# Recognition of gluconokinase by a small helical binder

The target was gluconokinase from Gammaproteobacteria, an enzyme that phosphorylates gluconate.

Target sequence: MSAPRVAVVMGVSGSGKTTLARNLSDAWPAVFLDADDFHDDAAKARMASGRPLTDAMRVPWVVRVADAIVAHAGVGDRVVLAFSGLRRAHRDVLRGSGLPLRFLHLHGDRALIAARMQARRGHYMPAALLDSQFDALERTDAEADVVMLAIDMSPGQQLQQALSILRGAT

The site lay mainly along the target helix bearing A56, V59, P60, V63, R64, D67, V70 and A71, together with the neighboring stretch from D92 to L99. It combined small nonpolar side chains with a few charges and exposed backbone. The binder, 65 residues long, approached it with two helices.

Starting binder sequence: MKYSEETKERLLKIIRKYKRLVEEKQEALKKGLIKGYSKEEKEEELEILKSNGDYYDRRIKEVAQ

Co-folded model of the target and the binder:
Amino acid sequence: MSAPRVAVVMGVSGSGKTTLARNLSDAWPAVFLDADDFHDDAAKARMASGRPLTDAMRVPWVVRVADAIVAHAGVGDRVVLAFSGLRRAHRDVLRGSGLPLRFLHLHGDRALIAARMQARRGHYMPAALLDSQFDALERTDAEADVVMLAIDMSPGQQLQQALSILRGAT
Amino acid sequence: MKYSEETKERLLKIIRKYKRLVEEKQEALKKGLIKGYSKEEKEEELEILKSNGDYYDRRIKEVAQ
Repeated sequence: MSAPRVAVVMGVSGSGKTTLARNLSDAWPAVFLDADDFHDDAAKARMASGRPLTDAMRVPWVVRVADAIVAHAGVGDRVVLAFSGLRRAHRDVLRGSGLPLRFLHLHGDRALIAARMQARRGHYMPAALLDSQFDALERTDAEADVVMLAIDMSPGQQLQQALSILRGAT
Repeated sequence: MKYSEETKERLLKIIRKYKRLVEEKQEALKKGLIKGYSKEEKEEELEILKSNGDYYDRRIKEVAQ
């Protein structure tokens, strides 16, 4: 079994993906990539207006992310990616790279994530947007390359479990 | 940057698959085989699909270098 070269930190908005991905990239170590950086300008403008992306906008986005991962791995880097990863088809695009990868799914109940988002001063996520993310989330618990991490663990506990998973796969 | 032959093959397999899917949807929309689109939605979707196809064409050329 090949040691992972790519760690994908996935989950709905508000699950803590970016925080864990940044901490993991420092500690493993790896290049940090944020999938949201790979949207084109039209997609970025649409998200800024509060509108969801169309399926046609998501497909080239995931292909751009896969392309970047392969390019970094091709020069010997490990990669940590922050990526929502809600659709199995999108996870399959990344798997299609053929690189040894592991998904770390930050999961928690809708109510827990909603409460954490509401507790943030000056930050508000409309309930409809969070609902749409949970509606889009295709279960990961049967996928062999996905390990679930609970969002109610501390950031330090999440980091230590993530490192154990990535290093224990050798 | 140059990719190994194995990396080129991985990238091209992915990109060509999605290029074909874009072309198939463009054809189906143009022929009226997909329901549920207003005239404006169909025009927007066809424009997005053209942009996706142009991106894939460019990437195929870049990867093949």

Every structure and binding effect described here is a computational prediction, not a measurement. Edits were made to the binder, and each mutant was compared with the baseline, the best design up to that point.

## L11A and Y55M

The predicted consequence of L11A with Y55M was weakened binding. Binder L11, in helix 1, had rested against target D67 and V70, and binder Y55, in helix 2, against target R64. The mutant could not be placed reliably. Both edits reduced contact-forming side chains, so either could have been responsible.

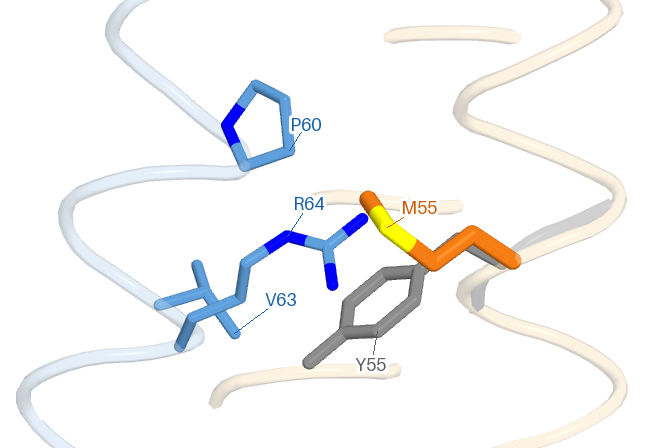
Y55M near target P60, V63 and R64, with the mutant laid onto the earlier pose, the old side chain in gray, the new one in orange and target residues in blue. Dashes in these pictures mark polar contacts in a single prediction; the text goes by what most predictions agree on, which may be fewer bonds.

## L11G and E44D

Modeled next was L11G with E44D, which appeared to impair binding. Binder E44, in helix 2, had only grazed target R46, and no dependable pose emerged for the mutant. Glycine removes the side chain that covered target D67 and V70 and tends to destabilize helices, making L11G the likelier cause, although it was not tested alone.

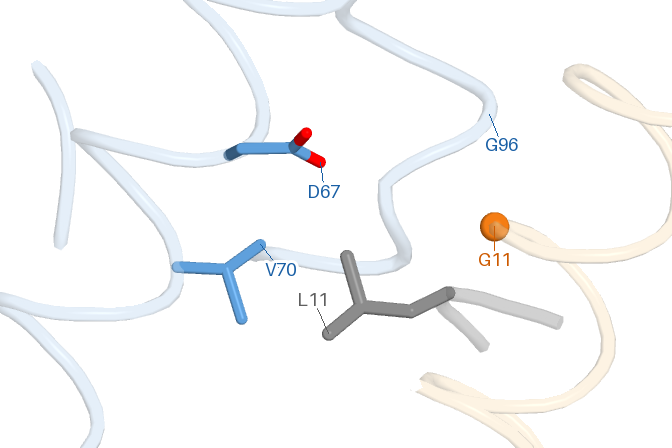
L11G beside target D67, V70 and G96.

## E45R

The E45R mutant's predicted grip was looser than before. Binder E45, in helix 2, had made only glancing contact with target A56, yet arginine left the pose uncertain. So slight a contact did not explain the loss, though the added length or reversed charge may have mattered.

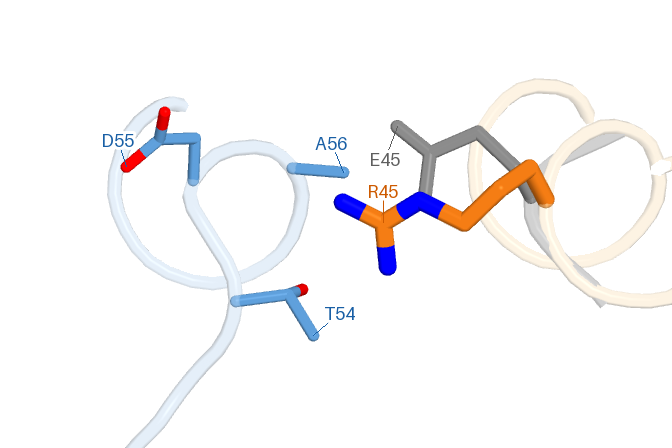
E45R near target T54, D55 and A56, with the mutant laid onto the earlier pose.

## Y3F and R58Y

Calculations indicated that Y3F with R58Y was roughly neutral toward complex formation. Binder Y3, in a loop, had leaned on target A71; phenylalanine kept that contact and also reached V75. Binder position 58, in helix 2, made no consistent contact with either side chain. The Y3 hydroxyl seemed dispensable, but neither edit was kept.

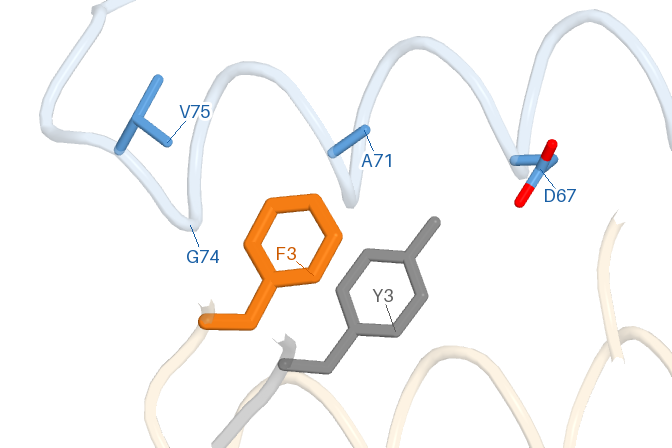
Y3F beside target D67, A71, G74 and V75.

## R10L

Edited by R10L, the binder was expected to bind less strongly. Binder R10, in helix 1, had lain against target S97 and hydrogen-bonded to the backbone of S97 and G98. With leucine, no reliable pose was found. Arginine can donate hydrogen bonds to exposed carbonyls at the end of a helix, and leucine's side chain cannot, which probably explained the loss.

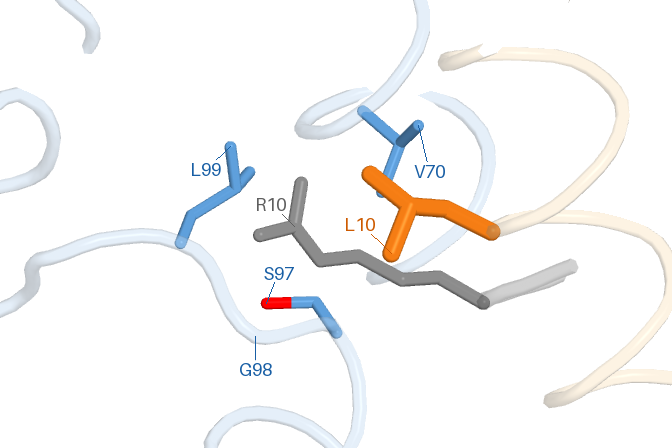
R10L beside target V70, S97, G98 and L99.

## T7I and I14V

The computed consequence of T7I with I14V was weakened binding. In binder helix 1, T7 had touched target V70, and I14 had fitted against target G96 and S97. The mutant's placement was uncertain. Isoleucine may have crowded the first contact, or valine may have fallen short of the second.

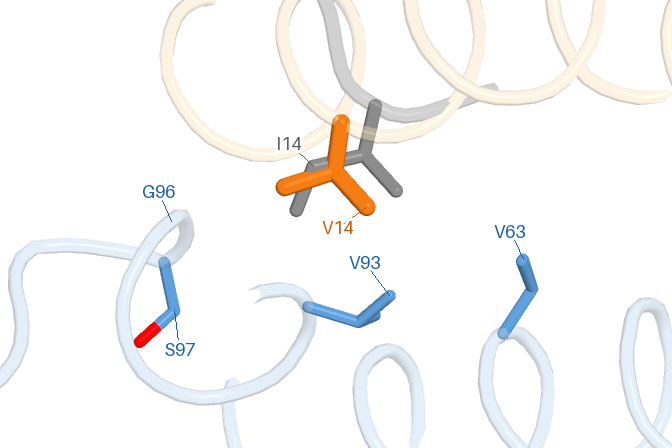
I14V beside target V63, V93, G96 and S97.

## R10H and Y18D

Modeled together, R10H and Y18D appeared to impair binding. Binder Y18, in helix 1, had covered target V59, V63 and V93, and the mutant had no trustworthy pose. Aspartate is poorly suited to a patch of valines, while histidine probably lacked the reach for R10's backbone hydrogen bonds. Their separate effects remained unknown.

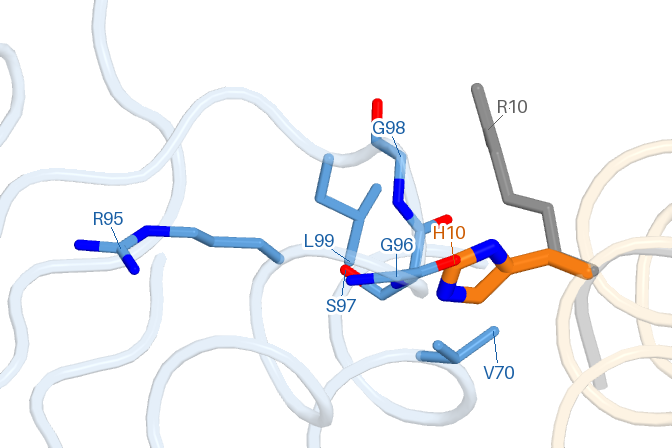
R10H near target V70 and R95 through L99, with the mutant laid onto the earlier pose.

## V22A and D57S

The V22A and D57S mutant's predicted grip was much tighter than before. Neither binder position, 22 in helix 1 or 57 in helix 2, touched the target consistently before or after. Elsewhere, binder R10 gained a contact with target L99, but this hardly explained so large a change. An indirect effect on the binder's helices was possible. Both edits entered the baseline.

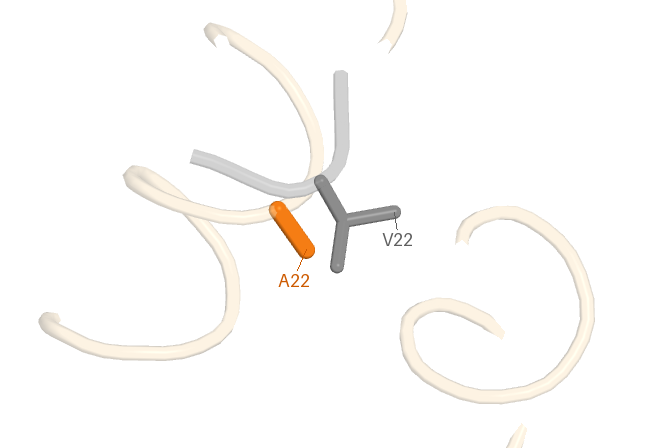
V22A, with no target residue close enough to be drawn.

## I15H

Calculations indicated that I15H favored complex formation. Binder I15, in helix 1, had only brushed target V63 and D67. Histidine settled against both and hydrogen-bonded to D67, although binder I14 lost contact with target G96. A ring with a polar edge plausibly suited this boundary between a valine and a carboxylate. I15H joined V22A and D57S in the baseline.

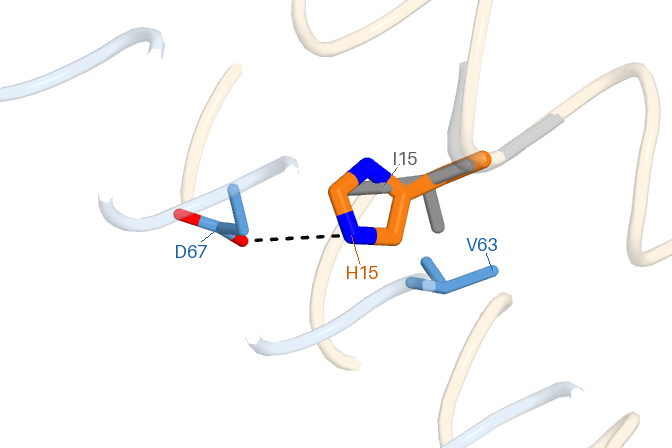
I15H beside target V63 and D67.

## Y18I and I48F

Edited by Y18I and I48F, the binder was expected to bind far less strongly. Binder Y18 had spanned the three target valines, and binder I48, in helix 2, had met target A56 and M57. The mutant could not be positioned with confidence. Both replacements were hydrophobic, which suggested that shape mattered at one or both positions.

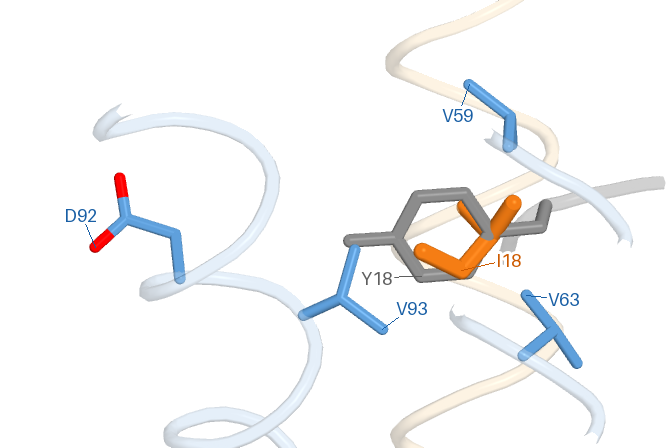
Y18I beside target V59, V63, D92 and V93.

## Y18H and R59K

The predicted consequence of Y18H with R59K was weakened binding. Binder H18 retained target V63 but lost V59 and V93. In binder helix 2, R59 had formed a salt bridge with target D67, which lysine scarcely reached. Binder Y55 also lost target R64.

There were gains: binder E44 formed a salt bridge with target R51, and binder E45 hydrogen-bonded to target T54 and lay against A56. These apparently did not offset the losses.

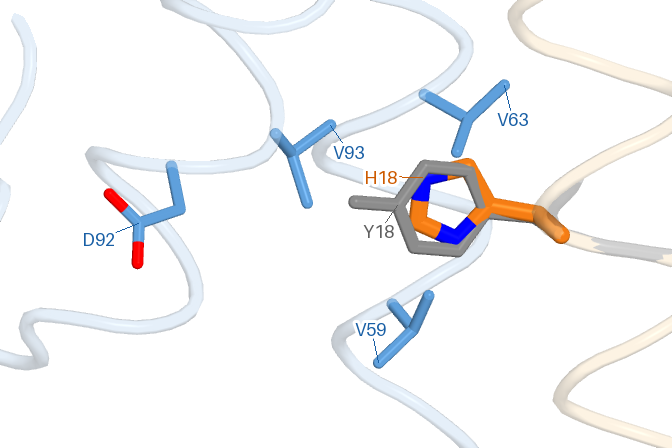
Y18H beside target V59, V63, D92 and V93.

## E45Y and L49M

When E45Y and L49M were modeled in helix 2, they appeared to impair binding severely. Binder E45 had skimmed target T54 and A56, whereas tyrosine lay firmly against A56. Binder position 49 contacted A56 as either leucine or methionine. The contacts did not explain the decline, although, as with E45R, a larger residue had replaced the acid.

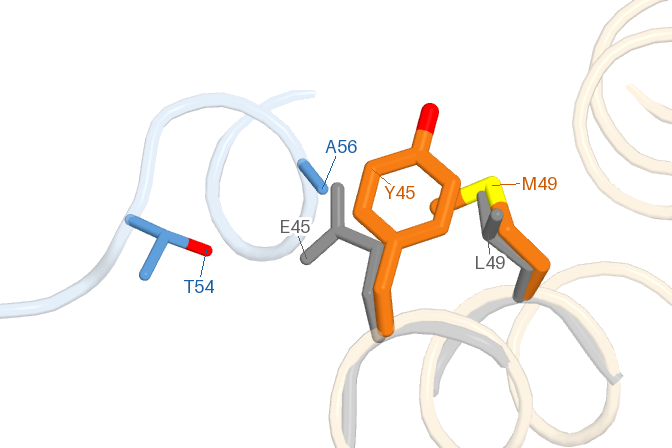
E45Y and L49M beside target T54 and A56.

## R59Y

The R59Y mutant's predicted grip was much looser than before. Tyrosine touched target D67 and hydrogen-bonded to it, but the salt bridge was gone. Binder H15 also lost its hydrogen bond to D67, and binder Y55 its contact with target R64. Together with the lysine-containing mutant, this suggested that arginine's reach and charged, planar tip supported several neighboring contacts.

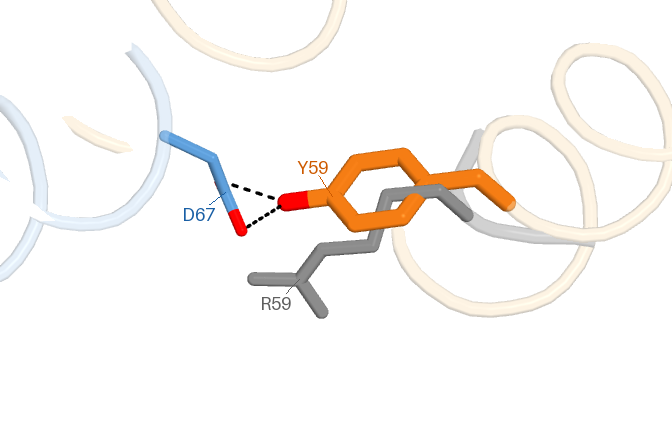
R59Y beside target D67.

## E45D

Calculations indicated that E45D was essentially neutral toward complex formation. Aspartate, like glutamate, only grazed target T54 and A56, while binder E44 gained a salt bridge with target R51. Keeping an acid without adding bulk seemed acceptable here, but the baseline retained E45.

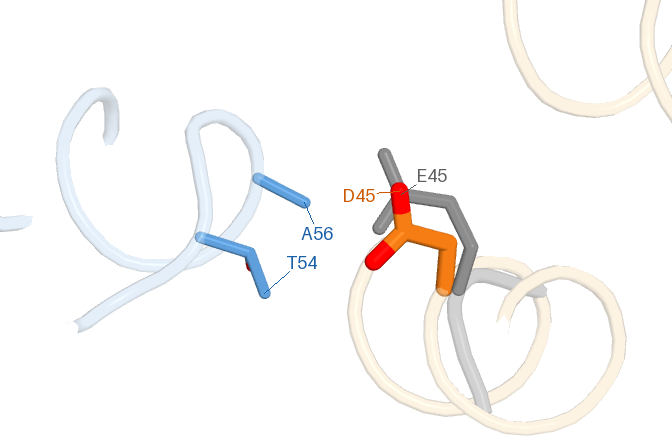
E45D beside target T54 and A56.

## N52W

Edited by N52W, the binder was expected to bind far less strongly. Binder N52, in helix 2, had hydrogen-bonded to the backbone of target A56 and nestled against P60. Tryptophan left no convincing pose, probably because its large ring could not take the place of a compact amide so close to the target backbone.

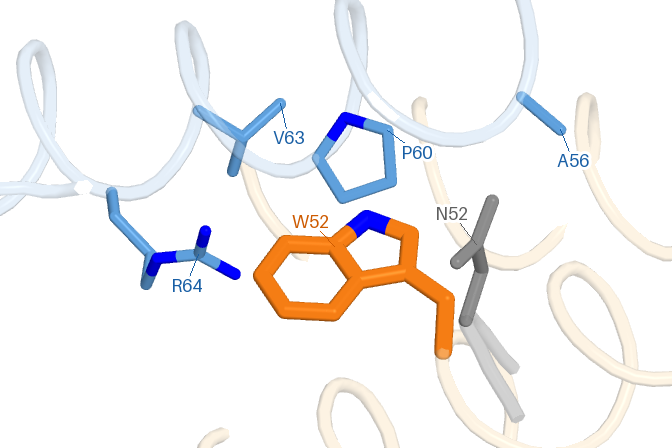
N52W beside target A56, P60, V63 and R64.

## R10K and I14E

The computed consequence of R10K with I14E was greatly weakened binding, and the pose changed. Binder R10 had contacted target V70 and L99 and hydrogen-bonded to the backbone of S97 and G98; lysine held no lasting contact. Binder position 14 exchanged its contact with target S97 for a place near the like charge of target D92. Lost hydrogen bonds and repulsion may both have contributed.

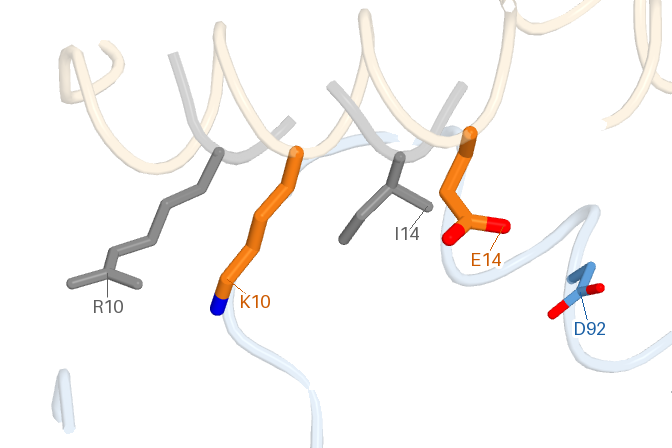
R10K and I14E near target D92, with the old binder laid onto the new pose.

## The resulting design

The best design carried I15H, V22A and D57S. It was predicted to bind far better than the starting binder, and its interface was modeled with confidence.

Final binder sequence: MKYSEETKERLLKIHRKYKRLAEEKQEALKKGLIKGYSKEEKEEELEILKSNGDYYSRRIKEVAQ

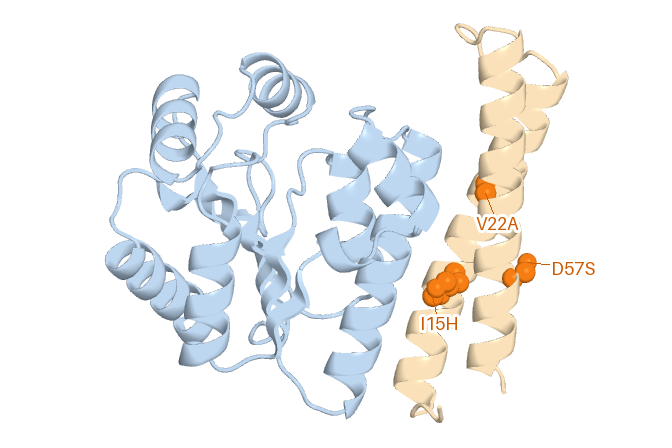
The final complex, with the target in pale blue, the binder in pale orange and side chains that differ from the start as orange spheres.

## What the target wants from a binder

The predictions favored arginine at binder position 10 for the backbone of target S97 and G98, and a compact amide at binder 52 for the backbone of target A56. Target D67 was best served by binder R59 and H15 together, supplying a salt bridge and a hydrogen bond.

Around these polar anchors, the favored design fitted binder Y18 over target V59, V63 and V93, binder T7 and L11 against target V70, and binder I14 against target S97. Binder I48 and L49 met target A56, while binder Y55 and Y56 covered target R64, P60 and V63. Evidence for these side chains came only from paired edits, and Y56 was never varied. Away from the interface, the predictions favored small residues at binder 22 and 57 as a pair.

The predictions argued against replacing either anchoring arginine, adding bulk at binder 52, or putting a large, nonacidic residue at binder 45. More tentatively, they disfavored shrinking binder L11 or Y18, or placing an acid at binder 14 or 18.